# A nanobody against a bacterial DUF4258 domain-containing protein

A glutamate projects from a helix of the target, a bacterial DUF4258 domain-containing protein, and all three binding loops (CDRs) of a 121-residue nanobody converge on it.

Target sequence: MEARDKPIRFTQHARLRLARGTTVEEVITCIRVAPWKPTTRGRWECLLEVSFEGFWNGRRYNRKQVRPIFVEEADAIVVITVYVYFLPKGGLKEENHAHHL

Starting nanobody: EVQLVESGGGLVQAGGSLRLSCAASGFTFTSHRFDWYRQAPGKQRVVVASILSSGSAFYSNSVKGRFTISRDNAKNTVYLQMNSLKPEDTAVYYCAAAPVSLTPDEYYSYWGQGTQVTVSS

The predicted pose of the binder on its target:
């Protein structure tokens, strides 16, 4: 399944989840360019990693991953929710804990 | 009046290179993200590269490592440098622009008319 030029809409739930640390721009870019993977209930996901610079508990986080969950309808793509993860530089064991409501 | 004008398409041998340009006018260039789409004959139009207002670039897997999207905010122009071209890159290439501050309920893009790229073996 490939990204397309359909209009992208956000549910109210998905809009609230942007506050987890992403933007409409990043979510749309993910859906357009990243591979779509199926998930439960006929939904799709994709993953985009962006450069990020921030500190938490004295540790540098230089990677952000944006993972929208969406459905494809006949005339639109509808974003249901978005997960955002913050990761340290090159550190694999230091998973972010940005799994929000 | 919003305008996106693509140029730089043409016929090229496999393994060759082309650089596409997209000249934008009629809106604040720096408040927009841009995409390059392509449409091969009989196929749906798909994105190949995106550039955010920050200059961060993202690519489809089919073009990663071969294509480079860039923007020149002083010239209101977006570029697509296409290297190591393959016959399957043959398509009409479209530039599209969208504001970065869209409402989440709606999304729209301005589109150019496209430029043909043909890669012969």
């Amino acid at each position: 399944m490939e990204a397309r030029d359909k209009p992208i809409r956000f549910t109210q739930h998905a809009r609230l989840r942007l506050a987890r640390g992403t933007t409409v721009e990043e979510v749309i870019t993910c859906i357009r360019v990243a591979p779509w993977k199926p998930t439960t209930r006929g939904r799709w996901e994709c993953l985009l990693e962006v450069s990020f610079e921030g500190f938490w508990n004295g540790r540098r986080y230089n990677r952000k991953q944006v993972r929208p969950i969406f459905v494809e309808e006949a005339d639109a793509i509808v974003v249901i929710t978005v997960y955002v993860y913050f990761l340290p530089k090159g550190g694999l064991k230091e998973e972010n804990h940005a799994h929000h409501l | 009046e919003v305008q996106l004008v693509e140029s730089g398409g043409g016929l090229v041998q496999a393994g060759g290179s082309l650089r596409l340009s997209c000249a934008a006018s009629g809106f604040t260039f720096t408040s927009h993200r841009f995409d390059w789409y392509r449409q091969a004959p009989g196929k749906q139009r798909v994105v190949v590269a995106s550039i955010l207002s920050s200059g961060s670039a993202f690519y489809s897997n089919s073009v990663k490592g071969r294509f480079t999207i860039s923007r020149d905010n002083a010239k209101n122009t977006v570029y697509l440098q296409m290297n190591s071209l393959k016959p399957e890159d043959t398509a009409v290439y479209y530039c599209a622009a969208a504001p970065v501050s869209l409402t989440p309920d709606e999304y729209y893009s301005y589109w150019g008319q496209g430029t043909q790229v043909t890669v012969s073996s």

Residues are numbered sequentially along each chain, not by an antibody scheme. The glutamate is target E25, met by binder R33, L52, S53 and V100. Around it, binder V47 rests on target V33, P104 on R15 and Y107 on I28, while F58 covers T29, L48 and V50.

All structures and binding outcomes here are computed, and none has been checked by experiment. Each round changes the reference, the best design so far, and is judged against it.

## Round 1: S50D

Binder S50, in CDR2, only grazes target T29 and V33. With S50D in place, predicted binding is weaker than for the reference. The variant cannot be placed reliably on the target, but a carboxylate would probably be costly to bury beside a valine.

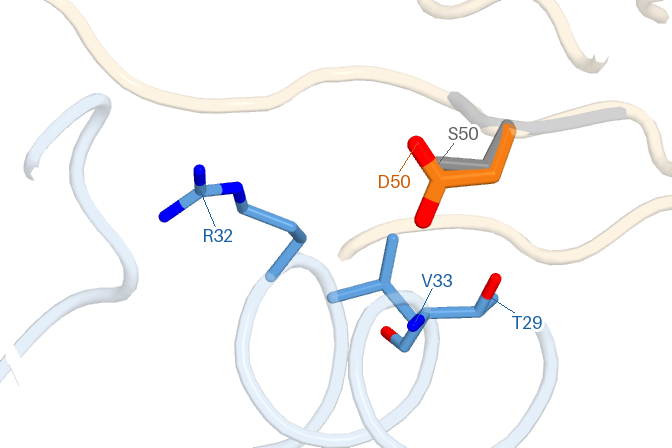
S50D laid onto the reference pose, with the old side chain gray, the new one orange and target T29, R32 and V33 blue. Only one of the repeated predictions is pictured each time, with dashes for its possible hydrogen bonds; the text goes by what most predictions agree on, which may be fewer bonds.

## Round 2: R33S/S53R

Binder R33, in CDR1, lies against target E25 and hydrogen-bonds to T29, while S53, in CDR2, makes backbone and side-chain hydrogen bonds to E25. R33S/S53R is predicted to weaken binding. No dependable complex emerges, and either change could have disrupted this polar network.

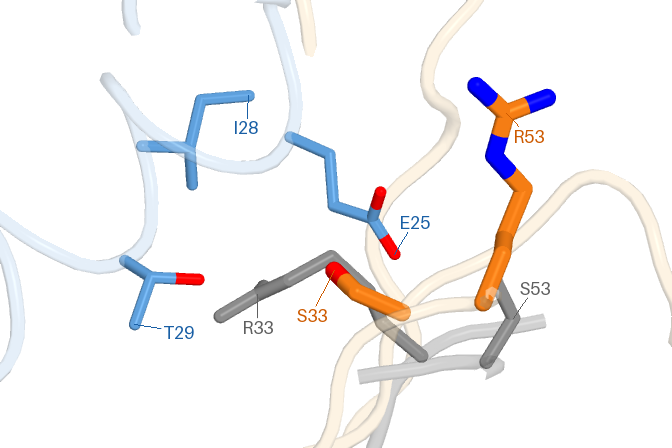
R33S/S53R with target E25, I28 and T29.

## Round 3: F58P

The ring of binder F58, in CDR2, spans the target's helical T29 and strand residues L48 and V50. F58P is expected to lower affinity. The new contacts are uncertain, but proline lacks the broad aromatic face and may also distort the backbone.

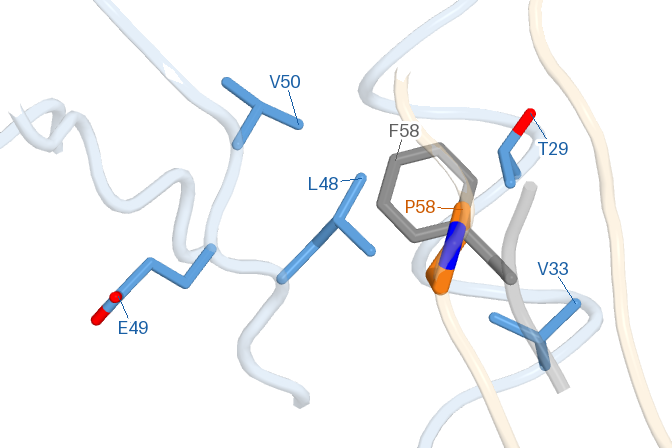
F58P with target T29, V33, L48 and V50.

## Round 4: S50M

S50M puts a long, nonpolar side chain where the binder's serine brushes target T29 and V33. This variant underperforms the reference in modelled binding. Its position is unresolved, and methionine may simply need more room than the site offers.

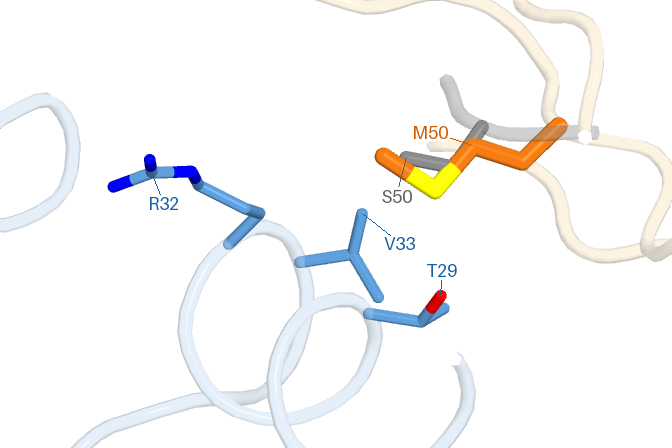
S50M with target T29, R32 and V33.

## Round 5: F58R/Y59W

These changes replace binder F58, which covers target T29, L48 and V50, and its neighbour Y59, which has no lasting target contact. With both in place, computed binding is weaker than for the reference. No clear arrangement is found. Arginine plausibly suits the largely nonpolar patch poorly, though the tryptophan's effect cannot be separated out.

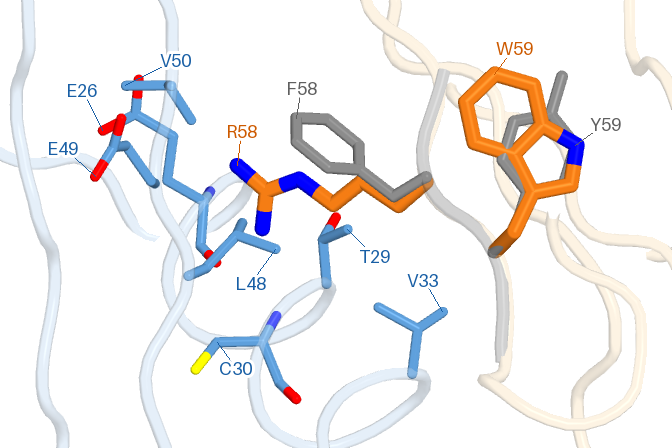
F58R/Y59W laid onto the reference pose, near target T29, V33, L48 and V50.

## Round 6: S50Q

S50Q brings a neutral amide to the binder's glancing contact with target T29 and V33. The calculations predict weaker binding. They give no trustworthy geometry, but the result suggests that staying polar and uncharged does not make up for added length.

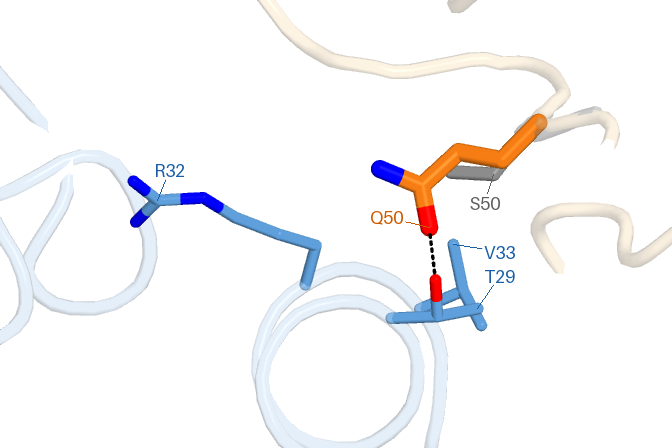
S50Q with target T29, R32 and V33.

## Round 7: L102W

Binder L102, in CDR3, just reaches target V24. L102W is expected to reduce affinity. Where the indole would settle is unclear, and it may be too bulky for the loop to keep its fit.

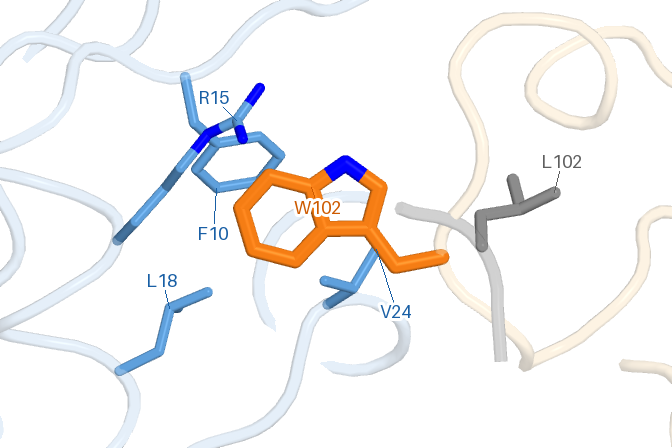
L102W with target F10, R15, L18 and V24.

## Round 8: S50T

S50T adds a methyl group to the binder serine that skims target T29 and V33. The variant falls short of the reference in predicted binding, with no convincing placement. Aspartate, methionine, glutamine and threonine differ in chemistry but are all larger than serine, which points to limited space.

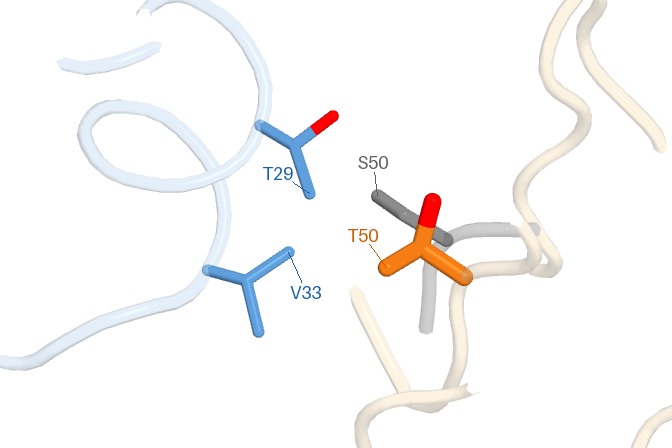
S50T with target T29 and V33.

## Round 9: R33M

R33M keeps a long side chain where the binder's arginine rests on target E25 and hydrogen-bonds to T29. With it in place, modelled binding is weaker than for the reference. The complex is poorly defined, but methionine offers neither a hydrogen-bond donor nor a positive charge near E25, so length alone seems insufficient.

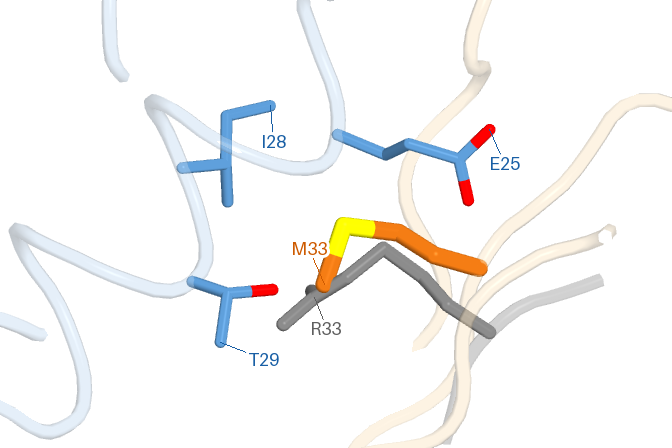
R33M with target E25, I28 and T29.

## Round 10: L52F

Binder L52, in CDR2, sits against target E25 and T29, a helical turn apart. L52F is predicted to weaken binding, though with some doubt. Its contacts cannot be assigned, and a rigid ring may follow the helix less well than leucine. The starting design remains the reference.

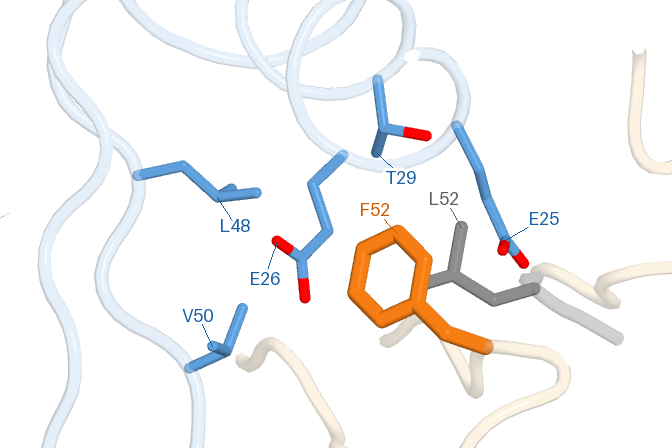
L52F with target E25, E26, T29, L48 and V50.

## Round 11: F58Y/P104Q

Binder F58 lies across target T29, L48 and V50, and P104, in CDR3, leans on target R15. F58Y/P104Q is expected to raise affinity greatly, and both changes are carried forward.

Y58 keeps the same partners, while binder Q104 and L102 each gain a backbone hydrogen bond with R15. Binder E106 now meets target R9 and forms a salt bridge with it, although binder V47 loses touch with target V33. Removing proline may let CDR3 settle closer, but neither change is tested alone, so the credit belongs to the pair.

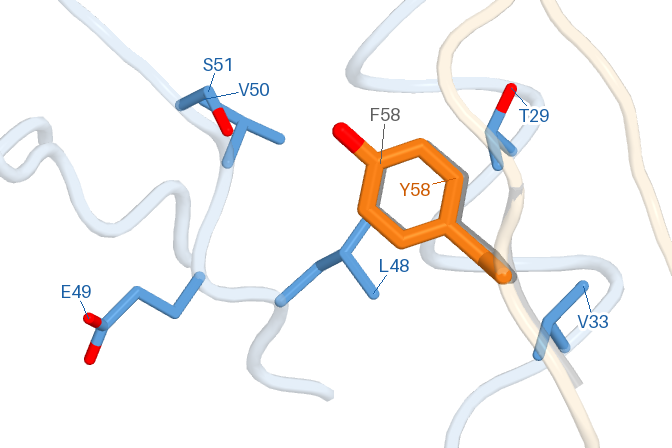
F58Y with target T29, V33, L48 and V50.

## Round 12: S53T

Binder S53 holds target E25 through backbone and side-chain hydrogen bonds. The variant carrying S53T outperforms the reference in predicted binding and replaces it. Threonine preserves those bonds and also presses against E25, and binder V47 regains target V33. The methyl group probably adds contact surface while steadying the hydroxyl.

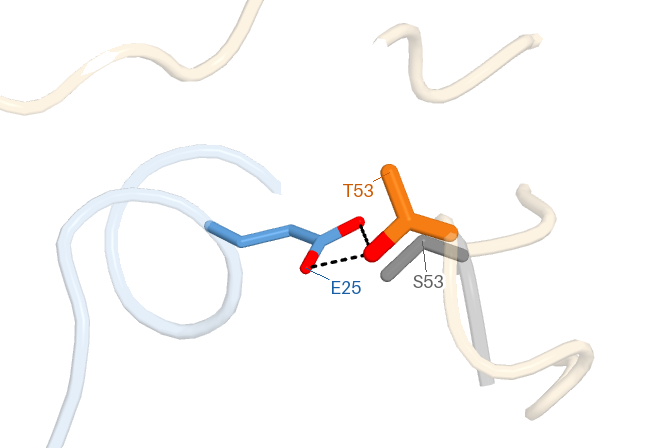
S53T with target E25.

## Round 13: V100H

Binder V100 abuts target E25 from CDR3. With V100H in place, computed binding is far weaker than for the reference. No reliable structure results. Histidine can pair with a carboxylate, but here its ring may crowd the other residues gathered around E25.

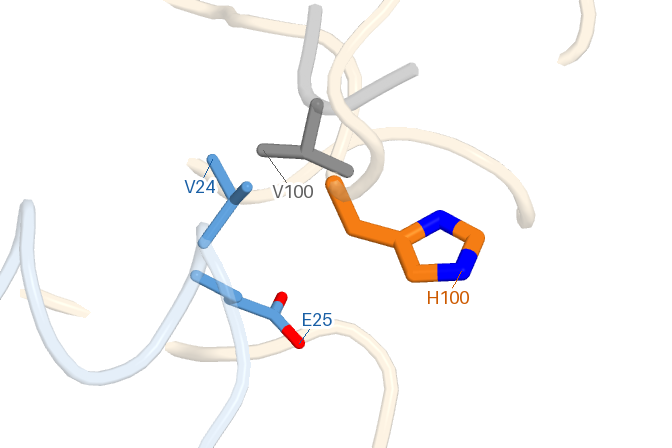
V100H with target V24 and E25.

## Round 14: E106W

In the current reference, binder E106, in CDR3, lies against target P7 and R9. E106W is predicted to leave binding about the same and is not kept. Tryptophan retains both partners and reaches target A76, so the contacts alone do not explain the lack of gain.

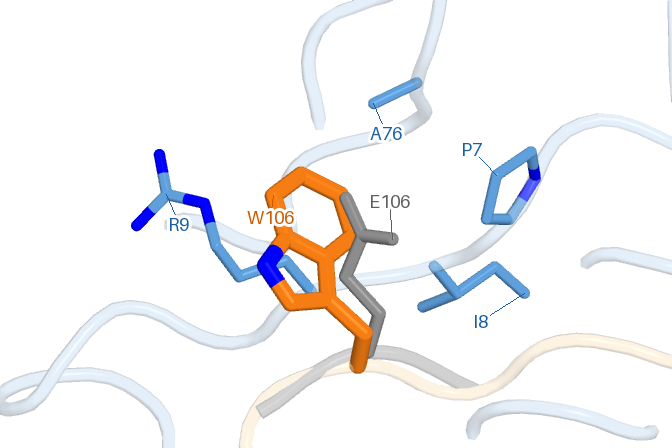
E106W with target P7, I8, R9 and A76.

## Round 15: D35G

Binder D35, in CDR1, makes only marginal contact with target R32. D35G is expected to lower affinity sharply.

Glycine has no persistent target contact, and the nanobody shifts. Binder L52, S56 and Y58 pick up target E26, V50 and V33 respectively, but binder R33 loses its hold on I28 and T29, including the hydrogen bond. The aspartate may position R33 or offset its charge near target R32, so a residue can matter with little direct contact.

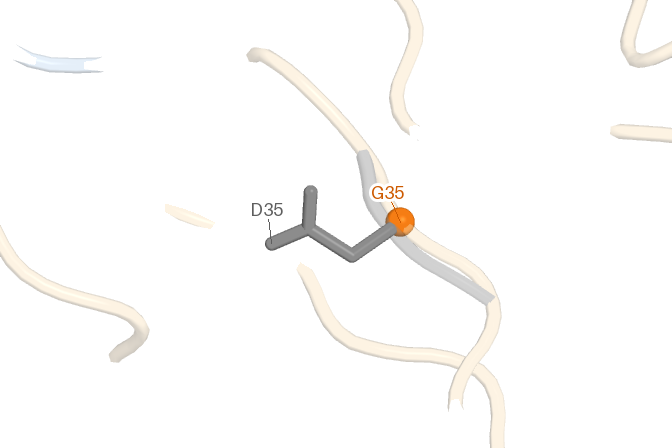
D35G, with the reference binder laid onto the new pose and no target residue close enough to draw.

## Round 16: Y58R

Binder Y58 covers target T29, L48 and V50. The variant carrying Y58R falls far behind the reference in modelled binding. Its contacts are unresolved, but arginine is the only change this time, which strengthens the inference that the patch prefers an aromatic ring.

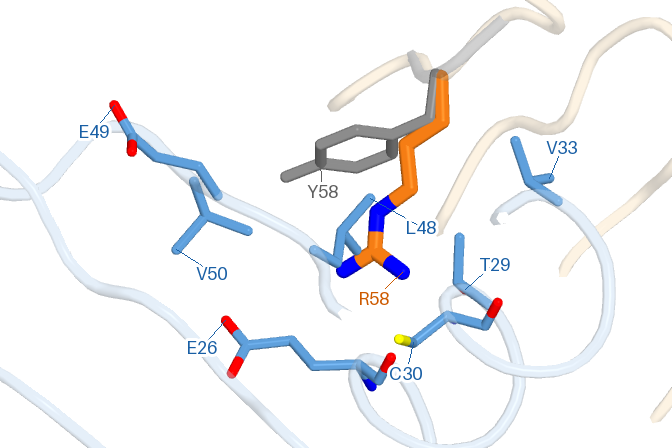
Y58R laid onto the reference pose, near target T29, V33, L48 and V50.

## Round 17: E106I

E106I puts a branched hydrocarbon where the binder's glutamate meets target P7 and R9. With it in place, predicted binding is stronger than for the reference, and the change is kept. Isoleucine touches the same residues. It probably suits the proline ring and the arginine's aliphatic stem better than glutamate or the much bulkier tryptophan does.

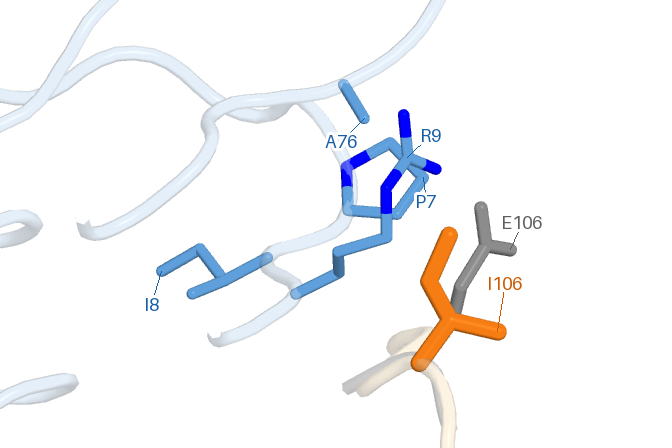
E106I with target P7, I8, R9 and A76.

## The design carrying S53T/F58Y/P104Q/E106I

The best design overall combines S53T/F58Y/P104Q/E106I and is predicted to bind far better than the start.

Final sequence: EVQLVESGGGLVQAGGSLRLSCAASGFTFTSHRFDWYRQAPGKQRVVVASILTSGSAYYSNSVKGRFTISRDNAKNTVYLQMNSLKPEDTAVYYCAAAPVSLTQDIYYSYWGQGTQVTVSS

Its confidently modelled interface extends well beyond target E25. Binder Y107 forms a backbone-to-backbone hydrogen bond with target I8 and nestles among I8, F10, V24 and I28. From the binder's framework, Y37 hydrogen-bonds to target R32, and R45 forms a salt bridge with target D5.

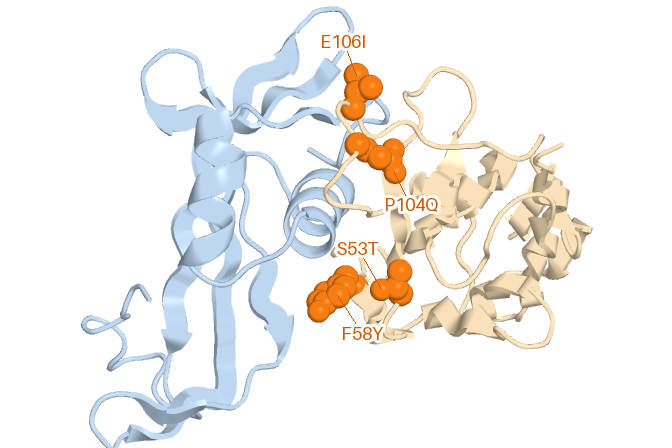
The final complex, with the target pale blue, the binder pale orange and side chains that differ from the start as orange spheres.

## What this target wants from a binder

Around target E25 and T29, the predictions favor arginine at binder position 33, a small hydroxyl side chain at 53, preferably threonine, and aliphatic residues at 100 and probably 52. They favor an aromatic ring at 58 over target L48 and V50, and a compact hydrophobe at 106 against target P7 and R9. Glutamine at 104, beside target R15, is supported only in combination with tyrosine at 58. Binder Y107 and the framework contacts also contribute to the modelled interface, though no round varies them.

The predictions argue against enlarging binder S50, removing the D35 side chain, placing proline or arginine at 58, and introducing bulky rings at 100 or 102. On this surface, a residue that makes little contact is not necessarily free to change.